# Editing a minibinder against an Aeoliella Hpt domain protein

The target is an Hpt domain protein from Aeoliella, possibly just one domain of it.

Target sequence: MSPQSVPATLRRSELGKLVDLFVSELPLRLSVIEQLVSANDRESLCRAAHQLKSSAGSYGFGDLCLYAGRVEALCRSSQTSQELLLEAVDELLDQAHRVAA

Starting binder: QRFEDLSPEEQERLVAEMAEELKREFAEAGPAAAAAVSDEDFRDLAEDQVDFMGRDLPGENVIERFREIVSA

Structure prediction before any mutation:
Amino acid sequence: MSPQSVPATLRRSELGKLVDLFVSELPLRLSVIEQLVSANDRESLCRAAHQLKSSAGSYGFGDLCLYAGRVEALCRSSQTSQELLLEAVDELLDQAHRVAA
Amino acid sequence: QRFEDLSPEEQERLVAEMAEELKREFAEAGPAAAAAVSDEDFRDLAEDQVDFMGRDLPGENVIERFREIVSA
């Protein structure tokens, strides 16, 4: 329920340029993730989700980190249906749009 | 030459250089920010930054471009 946010003081006064760069890169990252899930390229999707999880976590975007981690974990399981993976990516995209908006 | 086409040795060198750039930025932000991210996390963050920027730039240009962005 909590919106994705970076502490305002940290983002604006201490790491603001790095956080701004991360936020500016999100649309491209999301576009890549959408392409990979549509192609069912799970190896590449897992790597992209891992990278997003790590960067989101480092910059304090906790919900984005959790949703990216879920996509990563689902990619690694051969039991994950494509339908479930698409649903997880949709949820990740919703979280990412709250940050980019 | 794009990052993904570089040798593993050159890839690792660029990632290490980016990690040092990130550490420098966090240290400038203060001791609390620097302490919040481990060396392993800086490497992961650096891999991500180099990989993503390297999709559209030659690997040697990624570090220069990153410096321009954070110094602006």

Every structure and binding effect described here is a computational prediction, not a measurement.

## Round 1: Arg55Gln and Ala72Leu

With glutamine in place of Arg55 and leucine in place of Ala72, the binder is predicted to perform worse than the parent sequence, here the starting design. Arg55 originally grazes target Val32, while the backbone of terminal Ala72 hydrogen-bonds to target Lys17. The variant has no reliable placement, so the cause is unclear. Both edits are dropped.

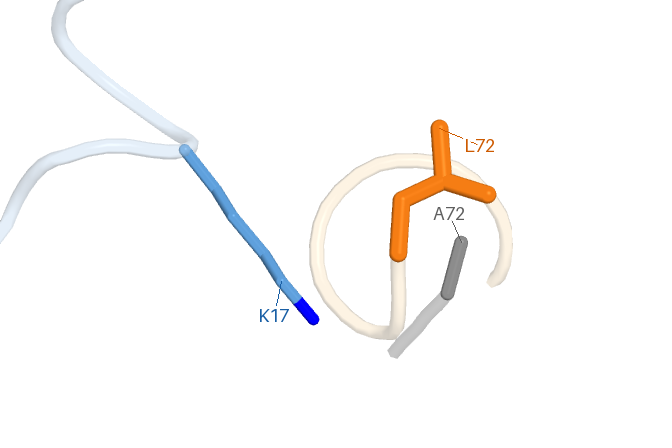
Leucine in place of Ala72 near target Lys17, overlaid on the parent pose, with the old side chain gray, the new one orange and target residues blue. Here and below, any dashes link polar atoms that lie close in one sampled model; the description keeps to bonds found in a majority of the models.

## Round 2: Ala29His and Asp48Glu

If the binder takes histidine in place of Ala29 and glutamate in place of Asp48, the complex is expected to form less readily. Ala29 rests against target Leu15, and Asp48 forms a salt bridge with target Arg29. No dependable pose emerges. Histidine may crowd the leucine, or the longer acid may misplace its charge. Neither is kept.

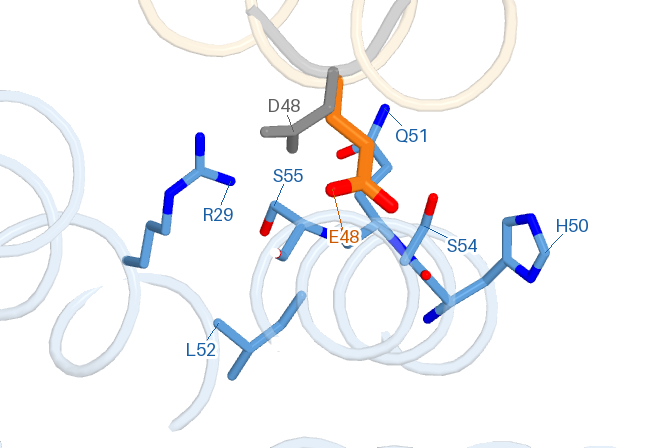
Glutamate in place of Asp48, overlaid on the parent pose near target Arg29, Gln51 and Ser55.

## Round 3: Glu28Asn

Asparagine in place of Glu28 leaves predicted affinity about steady. The glutamate has no lasting target contact, and the asparagine only brushes target Glu14, suggesting that this first-helix position contributes little here. The parent sequence stays.

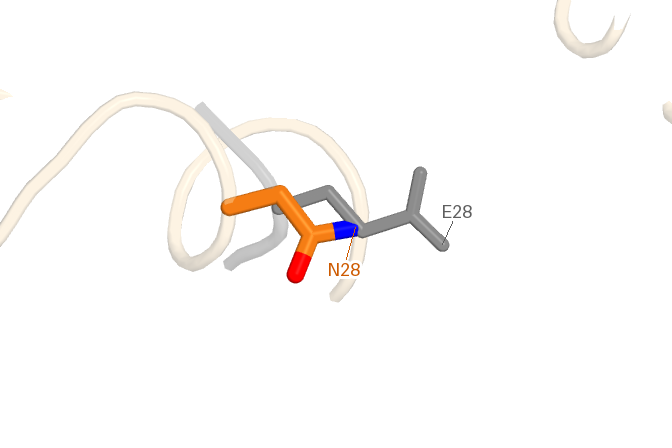
Asparagine in place of Glu28, with no target residue near enough to draw.

## Round 4: Ala29Asp and Phe52Leu

Taken together, aspartate in place of Ala29 and leucine in place of Phe52 appear to disfavor predicted binding, and both are discarded. Phe52 normally lies across target Glu25, Leu28 and Arg29. The variant cannot be placed with confidence. Putting a charge against target Leu15 is plausibly costly, though the smaller side chain at 52 could also matter.

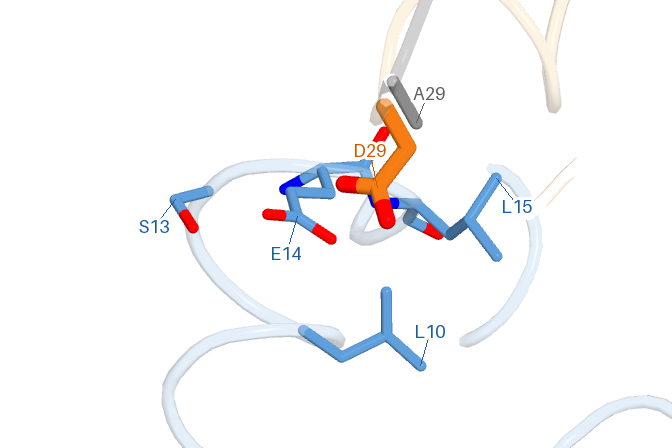
Aspartate in place of Ala29, overlaid on the parent pose near target Glu14 and Leu15.

## Round 5: Leu45Ser and Asp48Ser

With serine in place of both Leu45 and Asp48, predicted binding is reduced. Leu45, on the third helix, sits against target Ser55, Ser58 and Tyr59. Serine can replace neither that bulk nor the charge Asp48 offers target Arg29, which may explain why the pose becomes uncertain. The parent sequence stands.

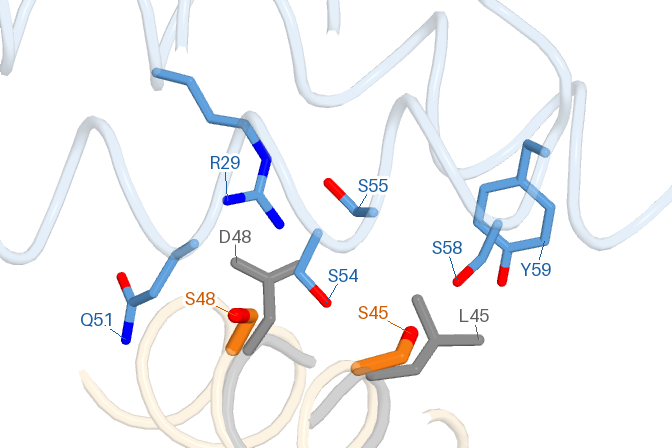
Serine in place of Leu45 and Asp48, overlaid on the parent pose near target Arg29, Ser55, Ser58 and Tyr59.

## Round 6: Leu22His

The variant with histidine in place of Leu22 performs worse in the prediction and is set aside. Leu22 makes a hydrophobic contact with target Leu18. A polar ring probably suits that neighbor poorly, although there is no trustworthy pose to inspect.

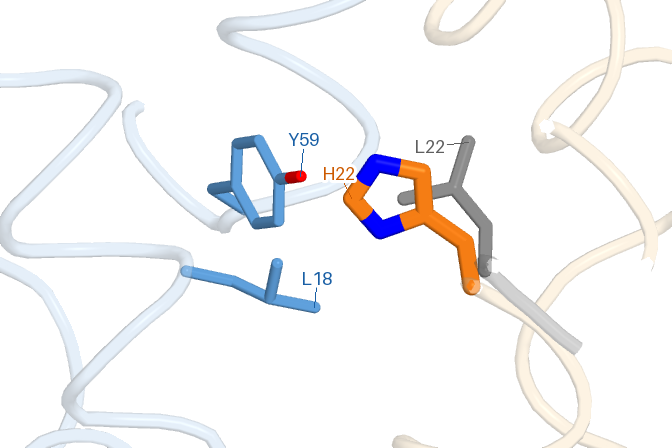
Histidine in place of Leu22, overlaid on the parent pose near target Leu18 and Tyr59.

## Round 7: Glu25Ile and Ala72Ser

Given isoleucine in place of Glu25 and serine in place of Ala72, the complex is predicted to form far more readily. The binder's Glu25 lies against target Leu18, whereas Ile25 meets target Glu14 and Leu15. Binder Arg24 gains a salt bridge to Glu14, and position 72 goes from a backbone hydrogen bond with target Lys17 to a faint touch.

Removing an acid from beside leucines and a glutamate is an attractive explanation, but the edits are not tested separately. Both enter the parent sequence.

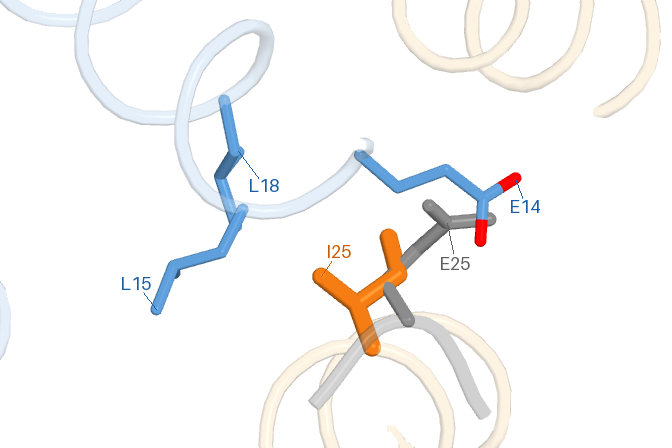
Isoleucine in place of binder Glu25, beside target Glu14, Leu15 and Leu18.

## Round 8: Leu22Val and Phe26Ser

The binder receives valine in place of Leu22 and serine in place of Phe26, and its predicted affinity falls sharply. The original pair covers target Leu15, Leu18 and Tyr59. Shrinking both probably strips too much hydrophobic surface from the first helix, and no convincing pose remains. Neither edit is retained.

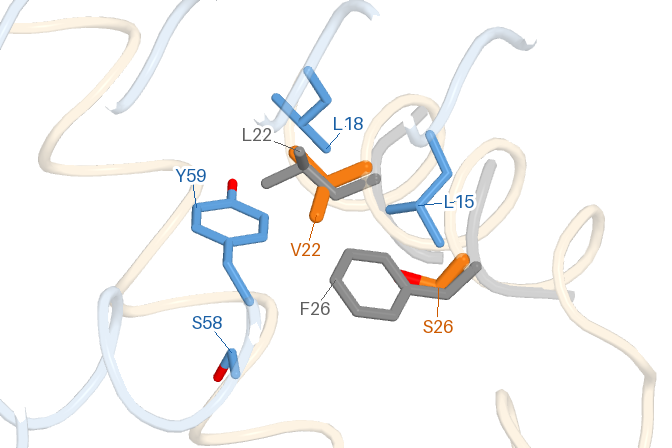
Valine in place of Leu22 and serine in place of Phe26, overlaid on the parent pose near target Leu15, Leu18 and Tyr59.

## Round 9: Gln49Arg and Phe52Met

As a pair, arginine in place of Gln49 and methionine in place of Phe52 strongly disfavor predicted binding. Both original residues engage target Glu25, Gln49 through a hydrogen bond and Phe52 through packing. With the variant's position unresolved, the contacts cannot explain the loss. The parent sequence is unchanged.

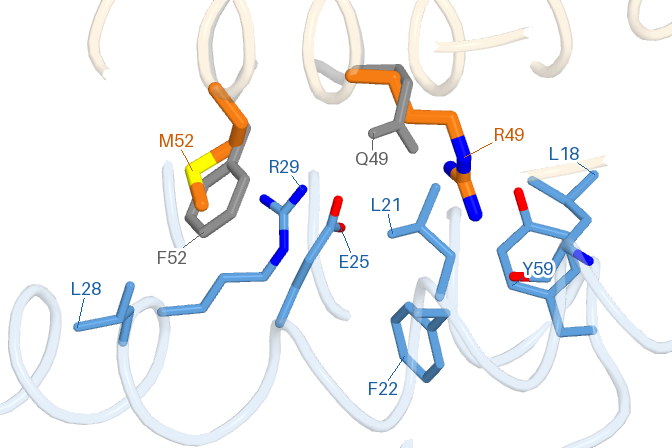
Arginine in place of Gln49 and methionine in place of Phe52, overlaid on the parent pose near target Leu21, Glu25, Leu28 and Arg29.

## Round 10: Leu22Phe and Leu45Tyr

With phenylalanine in place of Leu22 and tyrosine in place of Leu45, modelled binding weakens. Phe22 still meets target Leu18, which binder Ile25 now also reaches. Tyr45 lies against target Ser54 and Ser58 and hydrogen-bonds to the latter, but gives up leucine's contacts with Ser55 and Tyr59. Binder Val37 also loses Ser58. The new hydrogen bond may not repay the disturbed packing, and both edits are dropped.

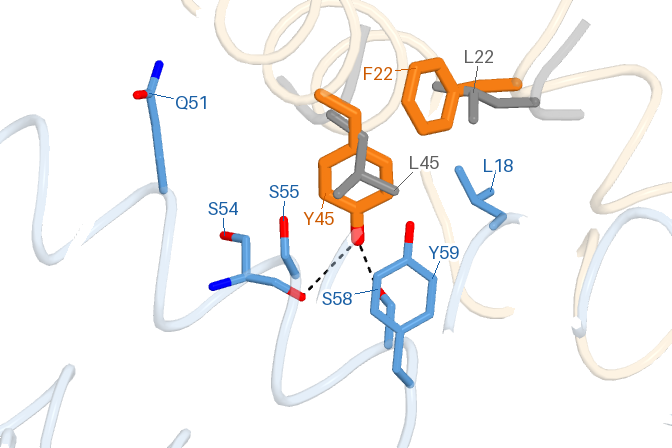
Phenylalanine in place of Leu22 and tyrosine in place of Leu45, with target Leu18, Ser54, Ser55, Ser58 and Tyr59.

## Round 11: Glu28Asn and Gln49Arg

The variant with asparagine in place of Glu28 and arginine in place of Gln49 is predicted to outperform the parent sequence. Position 28 sheds a negative charge near target Glu14 and now contacts target Arg11. Arg49 turns the hydrogen bond with target Glu25 into a salt bridge and lies along target Leu21, albeit near the like charge of target Arg29. Binder Phe66 loses Leu21, and Val70 loses target Leu18.

Both edits carry forward. The neutral result in round 3 points toward the arginine, but that test used an earlier parent sequence, and round 9 shows that Arg49 does not guarantee a gain.

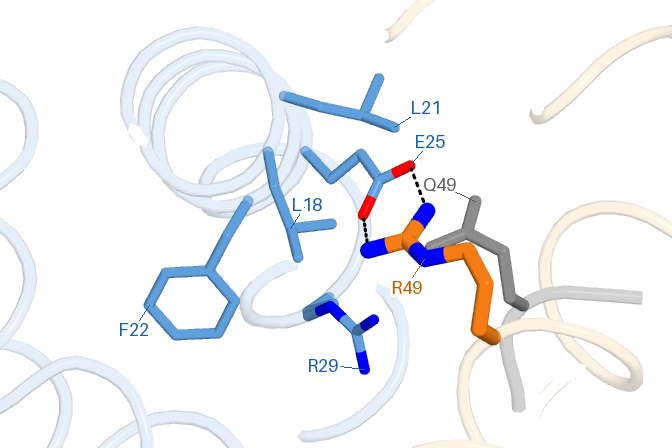
Arginine in place of Gln49, with target Leu21, Glu25 and Arg29.

## Round 12: Arg49Asp and Val70Gln

If the binder takes aspartate in place of Arg49 and glutamine in place of Val70, the complex is expected to form much less readily. Val70 only skims target Glu14 and Lys17 in the parent sequence, so the likelier cause is an acid facing target Glu25 where the salt bridge was. No reliable pose is available to check this, and neither edit stays.

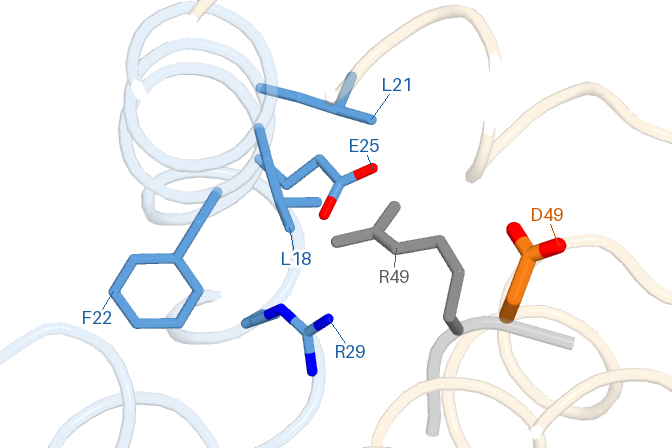
Aspartate in place of Arg49, overlaid on the parent pose near target Leu21, Glu25 and Arg29.

## Round 13: Ile25Lys

Lysine in place of Ile25 makes predicted affinity fall steeply, and it is rejected. Ile25 fits against target Glu14 and Leu15, while the lysine variant finds no settled placement. Although lysine could in principle pair with Glu14, this result and round 7 suggest that the site prefers a hydrophobic side chain to either charge.

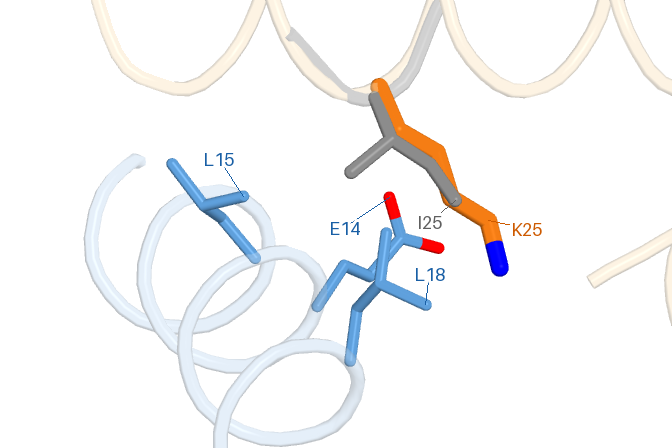
Lysine in place of Ile25, overlaid on the parent pose near target Glu14, Leu15 and Leu18.

## Round 14: Phe52Met

On its own, methionine in place of Phe52 appears to favor predicted binding, and it joins the parent sequence. Met52 keeps the contacts with target Glu25 and Arg29 but not Leu28. Binder Asp51 gains a hydrogen bond to target Gln51, while Asn28 loses target Arg11 and Ile69 loses target Leu21.

Flexible methionine may fit between the long charged side chains more easily than a rigid ring. Yet round 9 combines Arg49 and Met52 with a much poorer result. That variant differs only in having Glu28, so the surrounding sequence seems to matter.

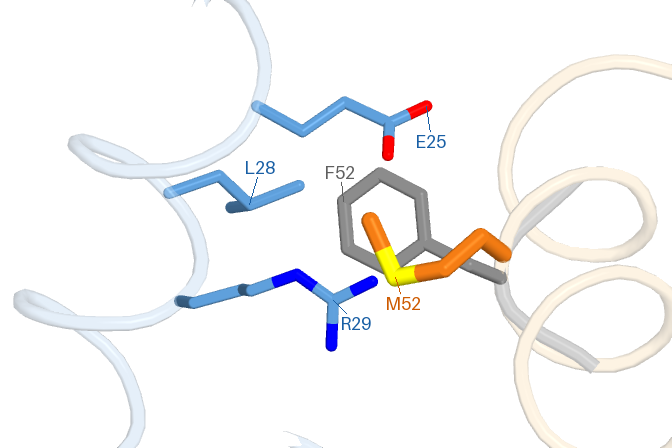
Methionine in place of Phe52, with target Glu25, Leu28 and Arg29.

## Round 15: Leu45Phe

With phenylalanine in place of Leu45, predicted binding is greatly reduced. The ring keeps target Tyr59 but loses Ser55 and Ser58. The binder shifts, breaking the hydrogen bond from its Asp51 to target Gln51 and the contact between its Val70 and target Glu14. Together with round 10, this suggests that aromatic rings fit poorly here. Leu45 stays.

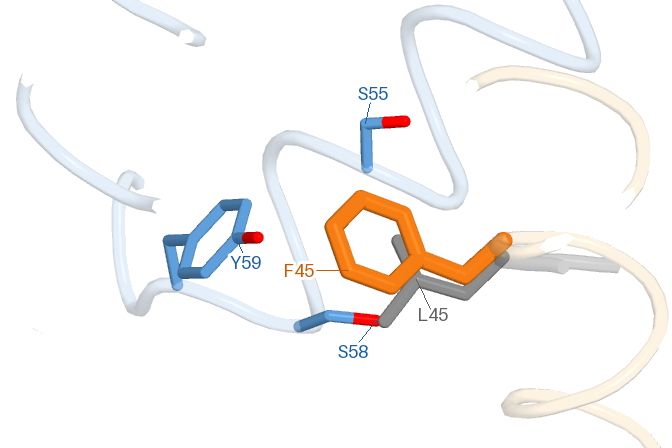
Phenylalanine in place of Leu45, with target Ser55, Ser58 and Tyr59.

## Round 16: Met52Gln and Val70Arg

The variant with glutamine in place of Met52 and arginine in place of Val70 is predicted to perform far worse, and is discarded. Met52 lies along target Glu25 and Arg29, and fourth-helix Val70 now contacts target Glu14 and Leu18. Both edits make a nonpolar contact polar, so either could account for the loss of a well-defined pose.

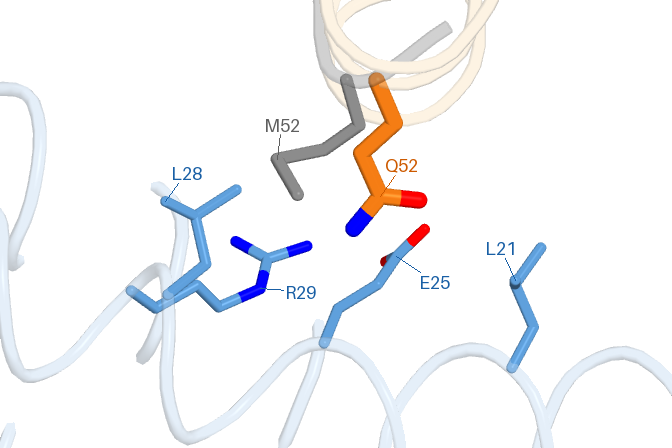
Glutamine in place of Met52, overlaid on the parent pose near target Glu25, Leu28 and Arg29.

## Round 17: Arg24Tyr and Val70Tyr

Given tyrosine in place of both Arg24 and Val70, the complex is expected to form far less readily. Tyrosine cannot reproduce Arg24's salt bridge with target Glu14, and at 70 it may crowd target Glu14 and Leu18. The pose is too uncertain to distinguish these explanations. Both edits are left behind.

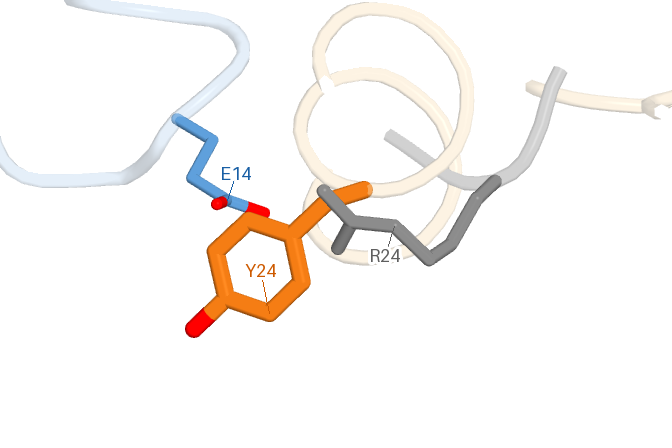
Tyrosine in place of Arg24, overlaid on the parent pose near target Glu14.

## Round 18: Glu20Ala and Val37Tyr

The binder receives alanine in place of Glu20 and tyrosine in place of Val37, and predicted affinity drops sharply. Position 20 has no steady target contact either way. Loop residue Val37 rests on target Ser58, whereas Tyr37 only grazes Gly57 and Ser58, and the binder shifts. Tyrosine may be too large, though an indirect effect of Ala20 remains possible. Neither is kept.

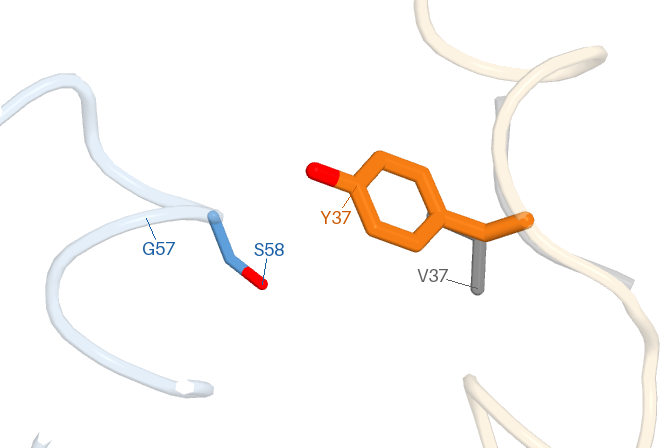
Tyrosine in place of Val37 near target Gly57 and Ser58, with the old binder overlaid on the new pose.

## Round 19: Val37His and Val62Ile

Together, histidine in place of Val37 and isoleucine in place of Val62 appear to favor predicted binding, and both are adopted. His37 preserves the contact with target Ser58 and adds a hydrogen bond to it. Binder Ile69 regains target Leu21, while Ser72 loses a backbone hydrogen bond to target Lys17 that it makes in the parent sequence.

A ring smaller than tyrosine's may suit this serine. Position 62 makes no steady target contact before or after, but could contribute through the binder's own packing.

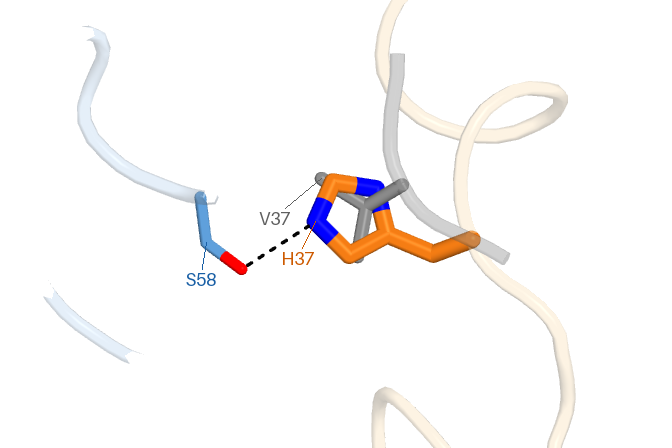
Histidine in place of Val37, beside target Ser58.

## What the target wants from a binder

The best design comes from round 19 and carries Ile25, Asn28, His37, Arg49, Met52, Ile62 and Ser72. It is predicted to bind far better than the starting design, with a confidently modelled interface.

Final binder: QRFEDLSPEEQERLVAEMAEELKRIFANAGPAAAAAHSDEDFRDLAEDRVDMMGRDLPGENIIERFREIVSS

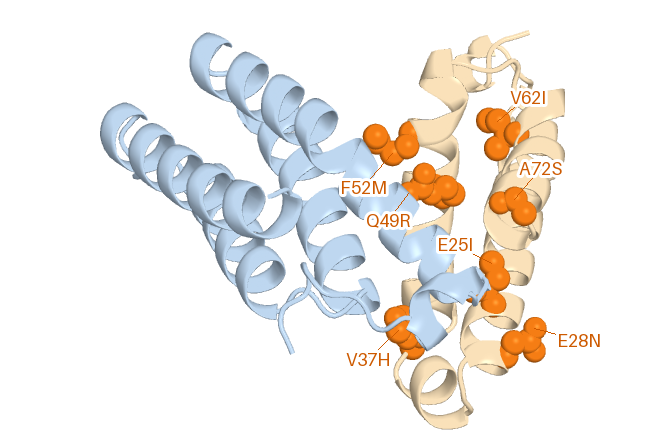
The final complex, with the target pale blue, the binder pale orange and side chains that differ from the start as orange spheres.

The predictions favor hydrophobic cover for target Leu15, Leu18, Leu21 and Tyr59. Binder Ile25, Phe26 and small Ala29 supply it from the first helix, and Phe66 and Ile69 from the fourth, with Val70 against target Glu14. Leucine remains the preferred residue tried at 22, although it is not among the final contacts.

Around that patch, they favor complementary charges: binder Arg24 with target Glu14, Asp48 with target Arg29, and Arg49 with target Glu25. Asp48 also contacts target Gln51 and hydrogen-bonds to Ser55. Leu45 suits target Ser55 and Ser58, and His37 offers Ser58 a hydrogen bond. Flexible, nonpolar Met52 fits against target Glu25 and Arg29, with Arg49 and Met52 favored together only alongside Asn28.

The clearest things to avoid are lysine at 25, histidine at 22 and phenylalanine at 45. Paired edits also argue, less directly, against shrinking Phe26 or Leu45, putting polar bulk at 29 or 70, placing tyrosine at 37, and removing or reversing the salt-bridging charges.